The target is the single-stranded DNA binding protein Ssb-like OB fold domain-containing protein from Kickxellaceae.

Target sequence, possibly one domain of the protein: MAVPLRPGQQLTSISKLRPSMRGFDCEVIVLETALPTTTREGQTIHTFLVADRSGSILMNIWGNDGSYIRNGDIIRIEGAEAKLFKGFLQLTTAKFGKFKRVGEATVLFKEQPNVSEMIWVTEEESRSMMHSDDGTGSMAHGFSH

Starting minibinder: PSGLSPAQLRRFRRLFRLHRLIFRIMYDDPFLDATEEFERFLERLPGDISVREFQIRLRRFLERQIAARR

In silico complex, binder last:
Amino acid sequence: MAVPLRPGQQLTSISKLRPSMRGFDCEVIVLETALPTTTREGQTIHTFLVADRSGSILMNIWGNDGSYIRNGDIIRIEGAEAKLFKGFLQLTTAKFGKFKRVGEATVLFKEQPNVSEMIWVTEEESRSMMHSDDGTGSMAHGFSH
Amino acid sequence: PSGLSPAQLRRFRRLFRLHRLIFRIMYDDPFLDATEEFERFLERLPGDISVREFQIRLRRFLERQIAARR
């Protein structure tokens, strides 16, 4: 049984995520867990491939809380953030955001598209691409050229 | 053929794509591919390899691919 949503709570689909979105809620299933990495400041980053019915994305969880997440867990993030790091869209908790395990492996999901693999361009870059006559200016454009 | 089961192959290929994406980010190399090299790497793995040992070897494999692209 999944944990019920709060009255009026809305979940944002992975496919609707755009750079700089903050303070939204989402619910994802953990498909795979990478080996943790350590920052130069000594902090541990736990990175996961997560999905919902609309697609998948990389999710980063900082610190020890990430060590308890397992494949198949269904995670609800309250106060999430979608941000670009080096041009790759990633999901994380905002500074005061929280996440909790609300169930396991009982929902439909799509592994594709992985929005972290998409090319993300600014409005200015998009205009430049249109002037170059490359024919595409979509923010969710893949590497199909 | 390798000693890996179809389920291991599906999972290891997913782990490869995940770690490759992390490496593309970490090393600022958005065009890192290494797919053919990875398929050969898979062929040489023992069938009883654990997921943890695979991930350790996978990280070393990707480090070598990054180094080769300097």

All structures and binding outcomes here are computed predictions, with no measurements behind them.

The first mutant carries L15Y, in the binder's first helix, where leucine rests against target E32. Predicted affinity falls sharply, and the starting design remains the baseline for comparison. The tyrosine keeps the contact and hydrogen-bonds to E32, while binder R59 gains a bond to the backbone of target L35. These gains do not explain the loss, though the ring may be too bulky here.

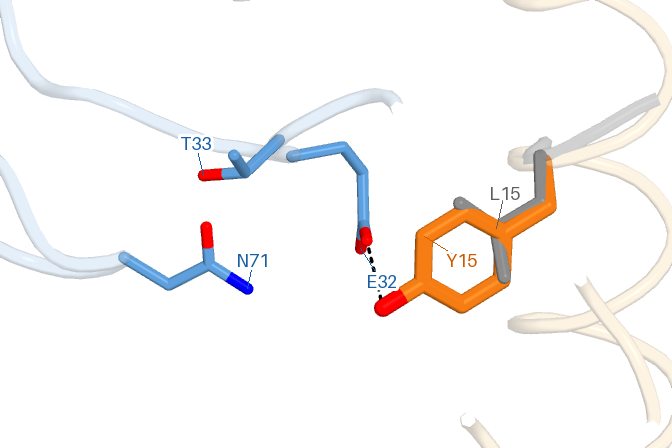
L15Y near target E32, T33 and N71, with the old side chain gray, the new one orange and target residues blue. These views use one predicted model apiece and draw its polar contacts as dashes; the text goes by what most predictions agree on, which may be fewer bonds.

H19Y replaces a histidine that touches target A34 and hydrogen-bonds to the backbone of target L35. The mutation is predicted to stabilize the complex and enters the baseline. Tyrosine preserves both interactions, and binder Q55 shifts its hydrogen bond from the backbone of target T33 to that of L35. The larger ring may fit this loop more snugly.

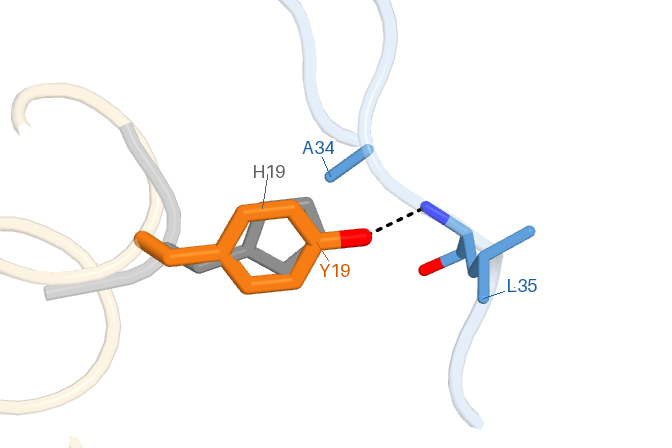
H19Y beside target A34 and L35.

L21Q puts an amide where leucine contacts target L58, F88, S116 and E117. Predicted affinity is essentially unchanged, so the baseline keeps leucine. Glutamine retains those neighbors and bonds to the S116 backbone. Elsewhere, binder L18 and I25 gain packing while binder M26 and Q55 lose hydrogen bonds, so the changes may cancel.

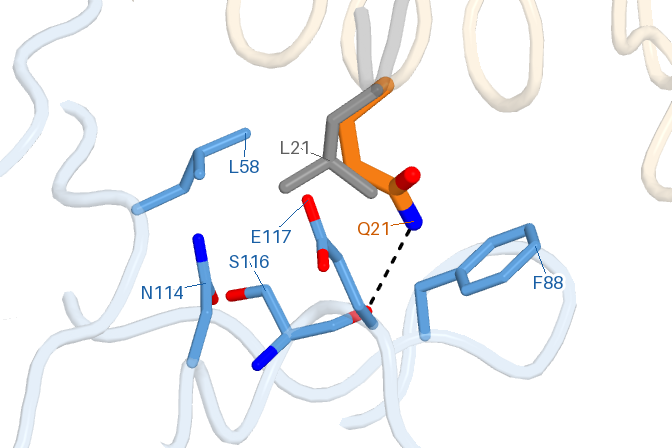
L21Q among target L58, F88, N114, S116 and E117.

Next comes L18M, at a leucine lying against target E32, A34 and L49. This mutant is expected to be a stronger binder and becomes the baseline. Methionine holds those contacts and also reaches target T47, F48 and L58. Its long, flexible chain probably follows this largely hydrophobic strand surface better than branched leucine does.

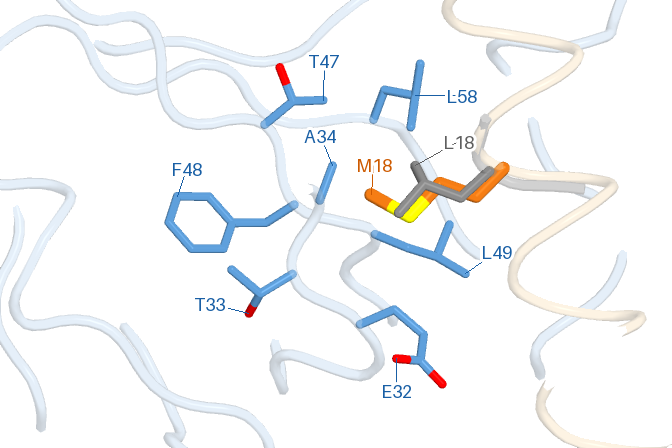
L18M with target E32, A34, T47, F48, L49 and L58.

L15I, L21Q and F31Y arrive together. Binder L15 touches target E32, binder L21 meets target L58, F88, S116 and E117, and F31, in a binder loop, has no lasting partner on the target. Predicted affinity rises, and all three are carried forward. I15 still touches E32, and Y31 still lacks a steady contact. Q21 bonds to the S116 backbone but leaves F88, while binder M18 loses target T47 and F48. No single mutation can take the credit, and L21Q alone made little difference earlier.

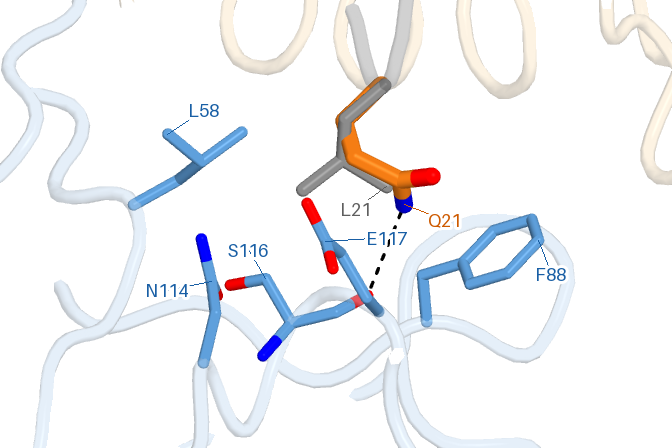
L21Q, one of the three mutations, with target L58, F88, N114, S116 and E117.

R11Q, R14A and R59K change three binder arginines. R11 and R14 form salt bridges with target E32, and R14 also pairs with target E111 and touches L49. R59, in the binder's third helix, leans on target L35. The combination is predicted to diminish binding greatly and is dropped. Q11 and A14 only graze E32, and K59 hardly reaches L35. Losing the salt bridges is the likeliest cause, although the effects cannot be separated.

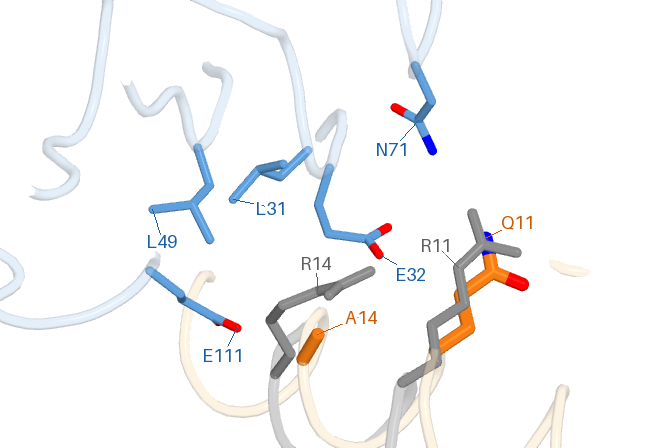
R14A and R11Q near target L31, E32, L49, N71 and E111.

R17K exchanges one positive residue for another at a position that only brushes target E111 and E117. Predicted binding holds about level, and the baseline stays. Lysine makes only faint contact with E117, suggesting that neither side chain contributes much.

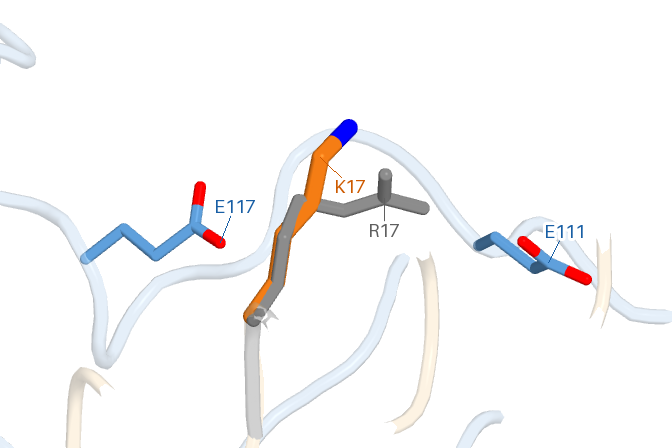
R17K beside target E111 and E117.

Q55W alters a third-helix glutamine that touches target L35 and, in this baseline, hydrogen-bonds to the backbones of both T33 and L35. It is predicted to destabilize the complex severely, so glutamine stays. Tryptophan lies across target T33, A34 and L35, and binder M18 regains target T47 and F48. However, the glutamine's hydrogen bonds vanish, as does the one from binder Y19. Extra packing apparently cannot pay for leaving backbone polar groups without partners.

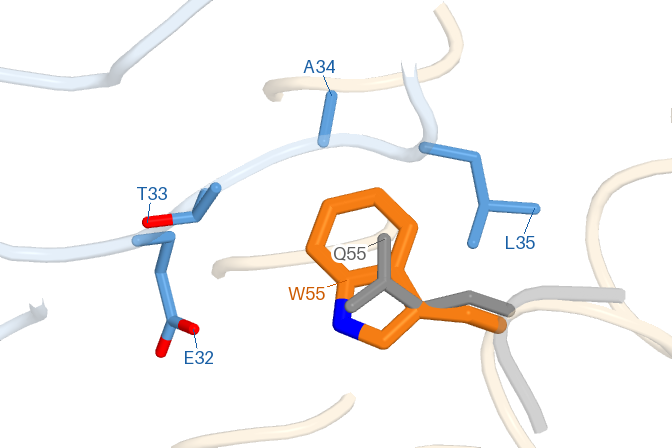
Q55W alongside target E32, T33, A34 and L35.

Q21R introduces a positive charge where glutamine contacts target L58 and E117 and bonds to the S116 backbone. Predicted affinity falls steeply, and the mutation is discarded. Arginine forms a salt bridge with E117 and reaches target N114, but gives up the backbone bond. Leucine managed without that bond, so arginine's length, or the cost of placing a charge beside L58, may matter more.

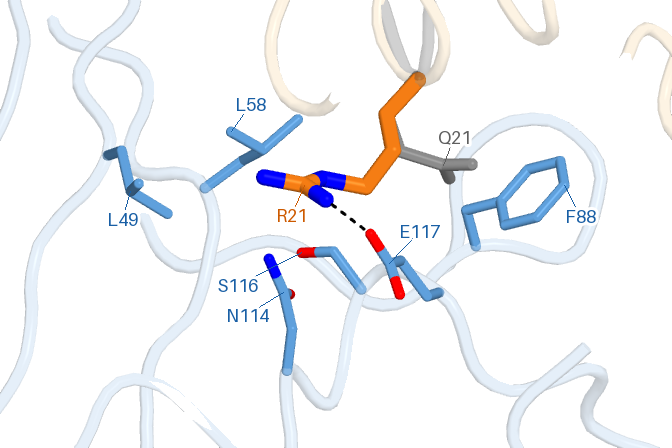
Q21R among target L49, L58, F88, N114, S116 and E117.

Another mutant combines R11N, M18H and Q21W. In the baseline, R11 pairs with target E32, M18 covers target E32, A34 and L58, and Q21 engages target L58, S116 and E117. A much weaker binder is expected, and none of these is kept. The mutant cannot be placed reliably on the target, so its contacts are unknown. Lost charge, added polarity at 18 and bulk at 21 could each contribute.

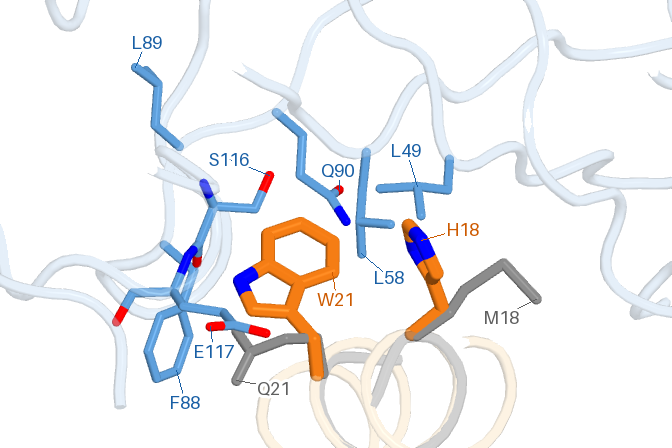
Q21W and M18H laid onto the baseline pose, near target L49, L58, F88, S116 and E117.

R24Q, M26I and Q55R replace an arginine resting on target F88, a methionine skimming target T37, and the glutamine bonded to the target's T33 and L35 backbone. Together they are predicted to destabilize the complex greatly, leaving the baseline unchanged. No dependable binding arrangement emerges. Removing the glutamine's hydrogen bonds would echo Q55W, but the other mutations may share the blame.

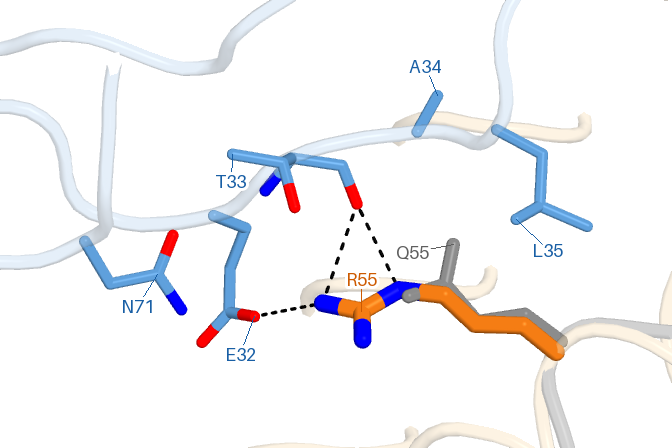
Q55R near target E32, T33, A34, L35 and N71.

M18S shortens the side chain that spans target E32, A34 and L58. Predicted affinity falls far below the baseline, which retains methionine. The bound geometry is uncertain, but small, polar serine probably cannot cover the nonpolar surface that leucine and methionine both reach.

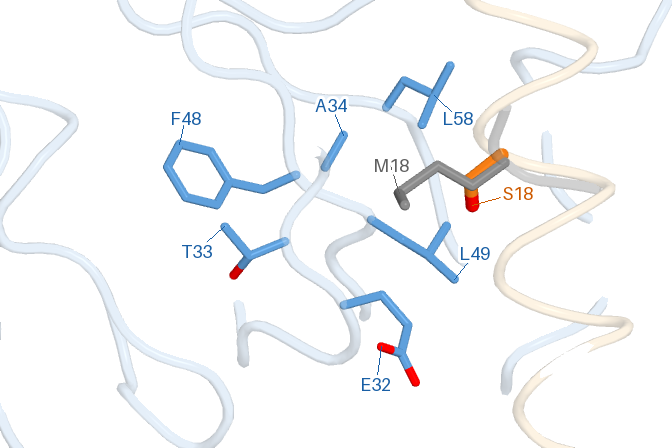
M18S with target E32, A34, F48, L49 and L58.

Q21D places an acid where glutamine meets target L58, E117 and the S116 backbone. The mutant is expected to be a far weaker binder and is set aside. Aspartate loses L58 and the hydrogen bond, and sits close to the negative E117, which likely repels it. Taken with Q21R, this suggests a preference for a neutral side chain of moderate size.

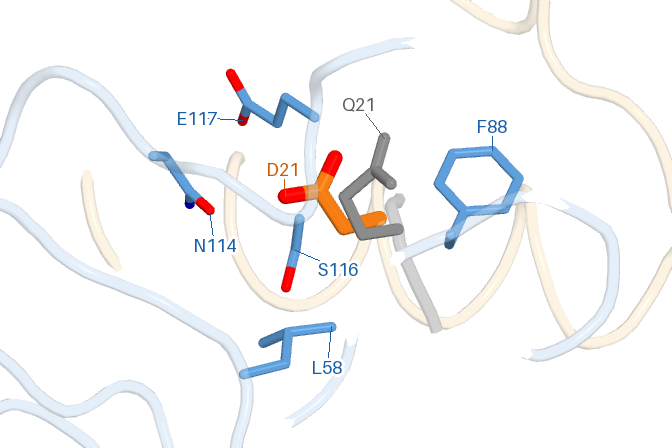
Q21D among target L58, F88, N114, S116 and E117.

I25S, Q55F and I56F involve two binder helices. I25 nestles against target F85, F88 and Q90, Q55 bonds to the target backbone, and I56 has only glancing contact with target L35. A large fall in predicted affinity follows, and the baseline stands. With no trustworthy model of the complex, we can only infer that serine sacrifices hydrophobic packing while phenylalanine at 55 sacrifices hydrogen bonds.

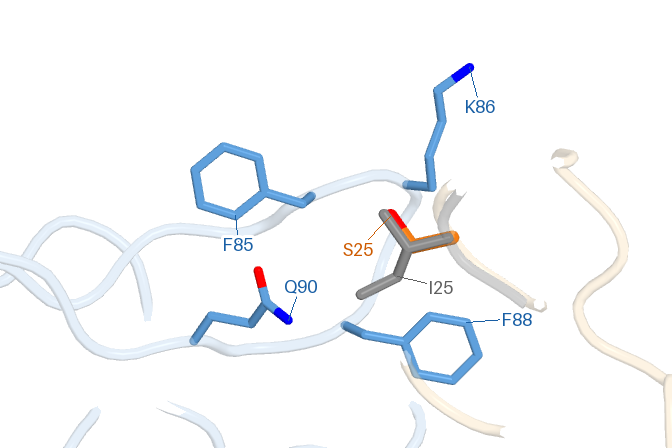
I25S superimposed on the baseline pose, with target F85, K86, F88 and Q90.

I25F offers an aromatic ring in place of the isoleucine touching target F85, F88 and Q90. This is predicted to diminish binding, so isoleucine remains. Phenylalanine keeps F85 and picks up target K86, but loses F88 and Q90. Shape seems to matter here as well as hydrophobicity.

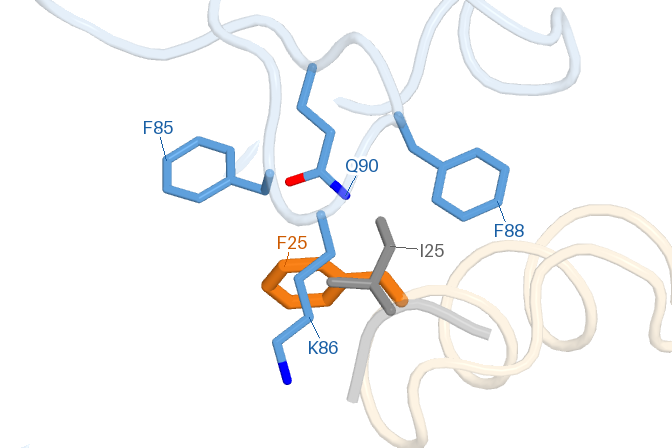
I25F beside target F85, K86, F88 and Q90.

I22H changes a first-helix isoleucine seated on target T47. The complex is predicted to be strongly destabilized, and the mutation is not adopted. Histidine makes only marginal contact with target T37, T47 and L58. Its flat, polar ring probably fits poorly where a compact aliphatic group sat.

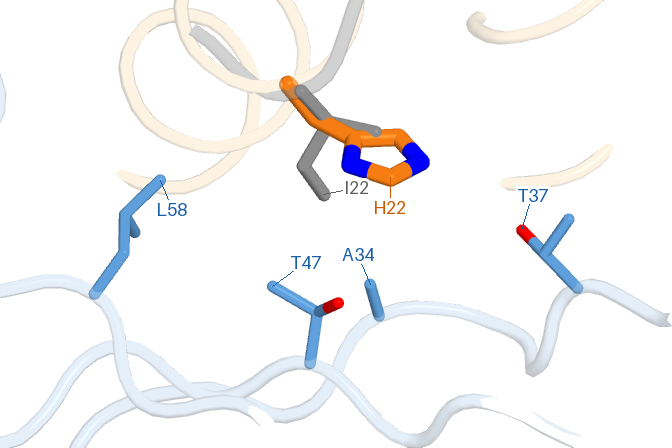
I22H near target A34, T37, T47 and L58.

R14W, D28R and R59L all alter charged binder residues. R14 bridges target E32 and E111, loop residue D28 pairs with target K86, and R59 contacts target L35. Predicted affinity falls heavily, and the set is rejected. The binder's placement is unresolved, but tryptophan cannot form salt bridges, and arginine at 28 could turn attraction to K86 into repulsion.

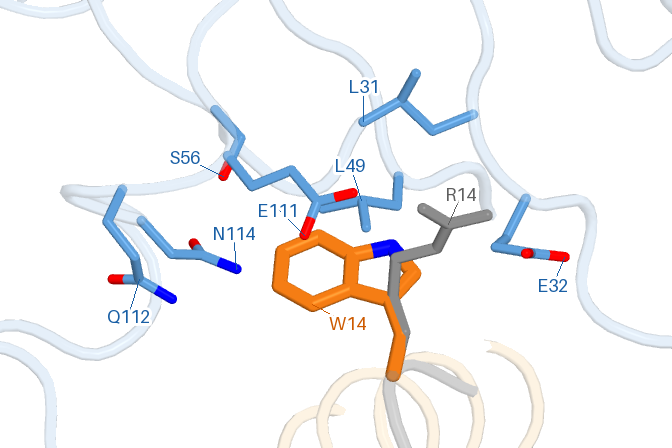
R14W overlaid on the baseline pose, near target L31, E32, L49 and E111.

R17T, M18I and I22D affect an arginine loosely touching target E111 and E117, the methionine over target E32, A34 and L58, and the isoleucine on target T47. The trio is predicted to diminish binding drastically, so the baseline is retained. No reliable contacts can be assigned. Branching at 18 and a charge at the hydrophobic position 22 are plausible causes, though neither is tested alone.

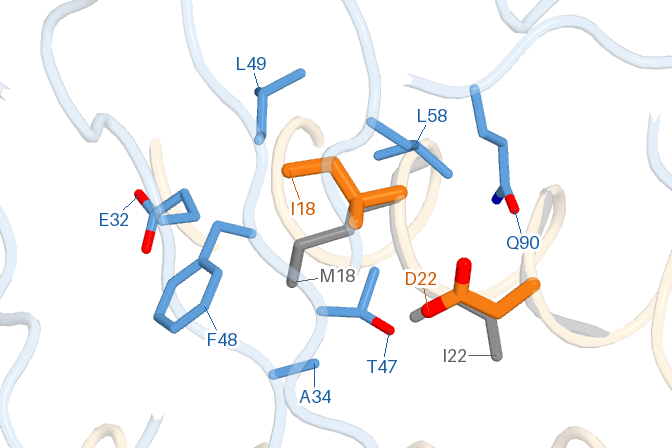
M18I and I22D laid onto the baseline pose, with target E32, A34, T47, L49 and L58.

The best design overall carries L15I, L18M, H19Y, L21Q and F31Y. It is expected to be a much stronger binder than the starting design, and its interface is modelled with confidence.

Final sequence: PSGLSPAQLRRFRRIFRMYRQIFRIMYDDPYLDATEEFERFLERLPGDISVREFQIRLRRFLERQIAARR

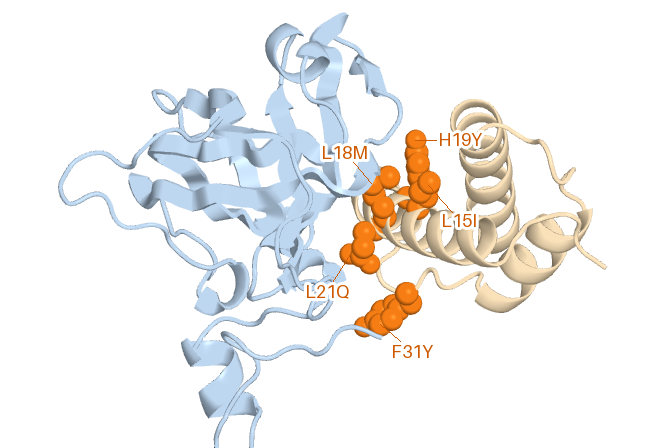
The final complex, with the target pale blue, the binder pale orange and side chains that differ from the start as orange spheres.

For this target, the predictions favor a first helix with well-fitted hydrophobic side chains at its center: flexible methionine at binder position 18 over target A34 and L58, isoleucine at 22 on target T47, and isoleucine at 25 against target F85 and F88. Complementary charges flank them, with binder R11 and R14 facing the acidic patch of target E32 and E111, and binder D28 facing target K86, although these charges are only tested in combinations.

They also favor side chains that hydrogen-bond to the target backbone: tyrosine at binder position 19 for target L35, and glutamine at 55 for target T33 and L35. Binder position 21 suits a neutral, medium-sized residue, either leucine or a glutamine that bonds to target S116. The predictions argue against bulky rings at binder positions 15, 25 and 55, a small polar residue at 18, polar replacements at 22, and either charge at 21, even when the substitution adds a new contact.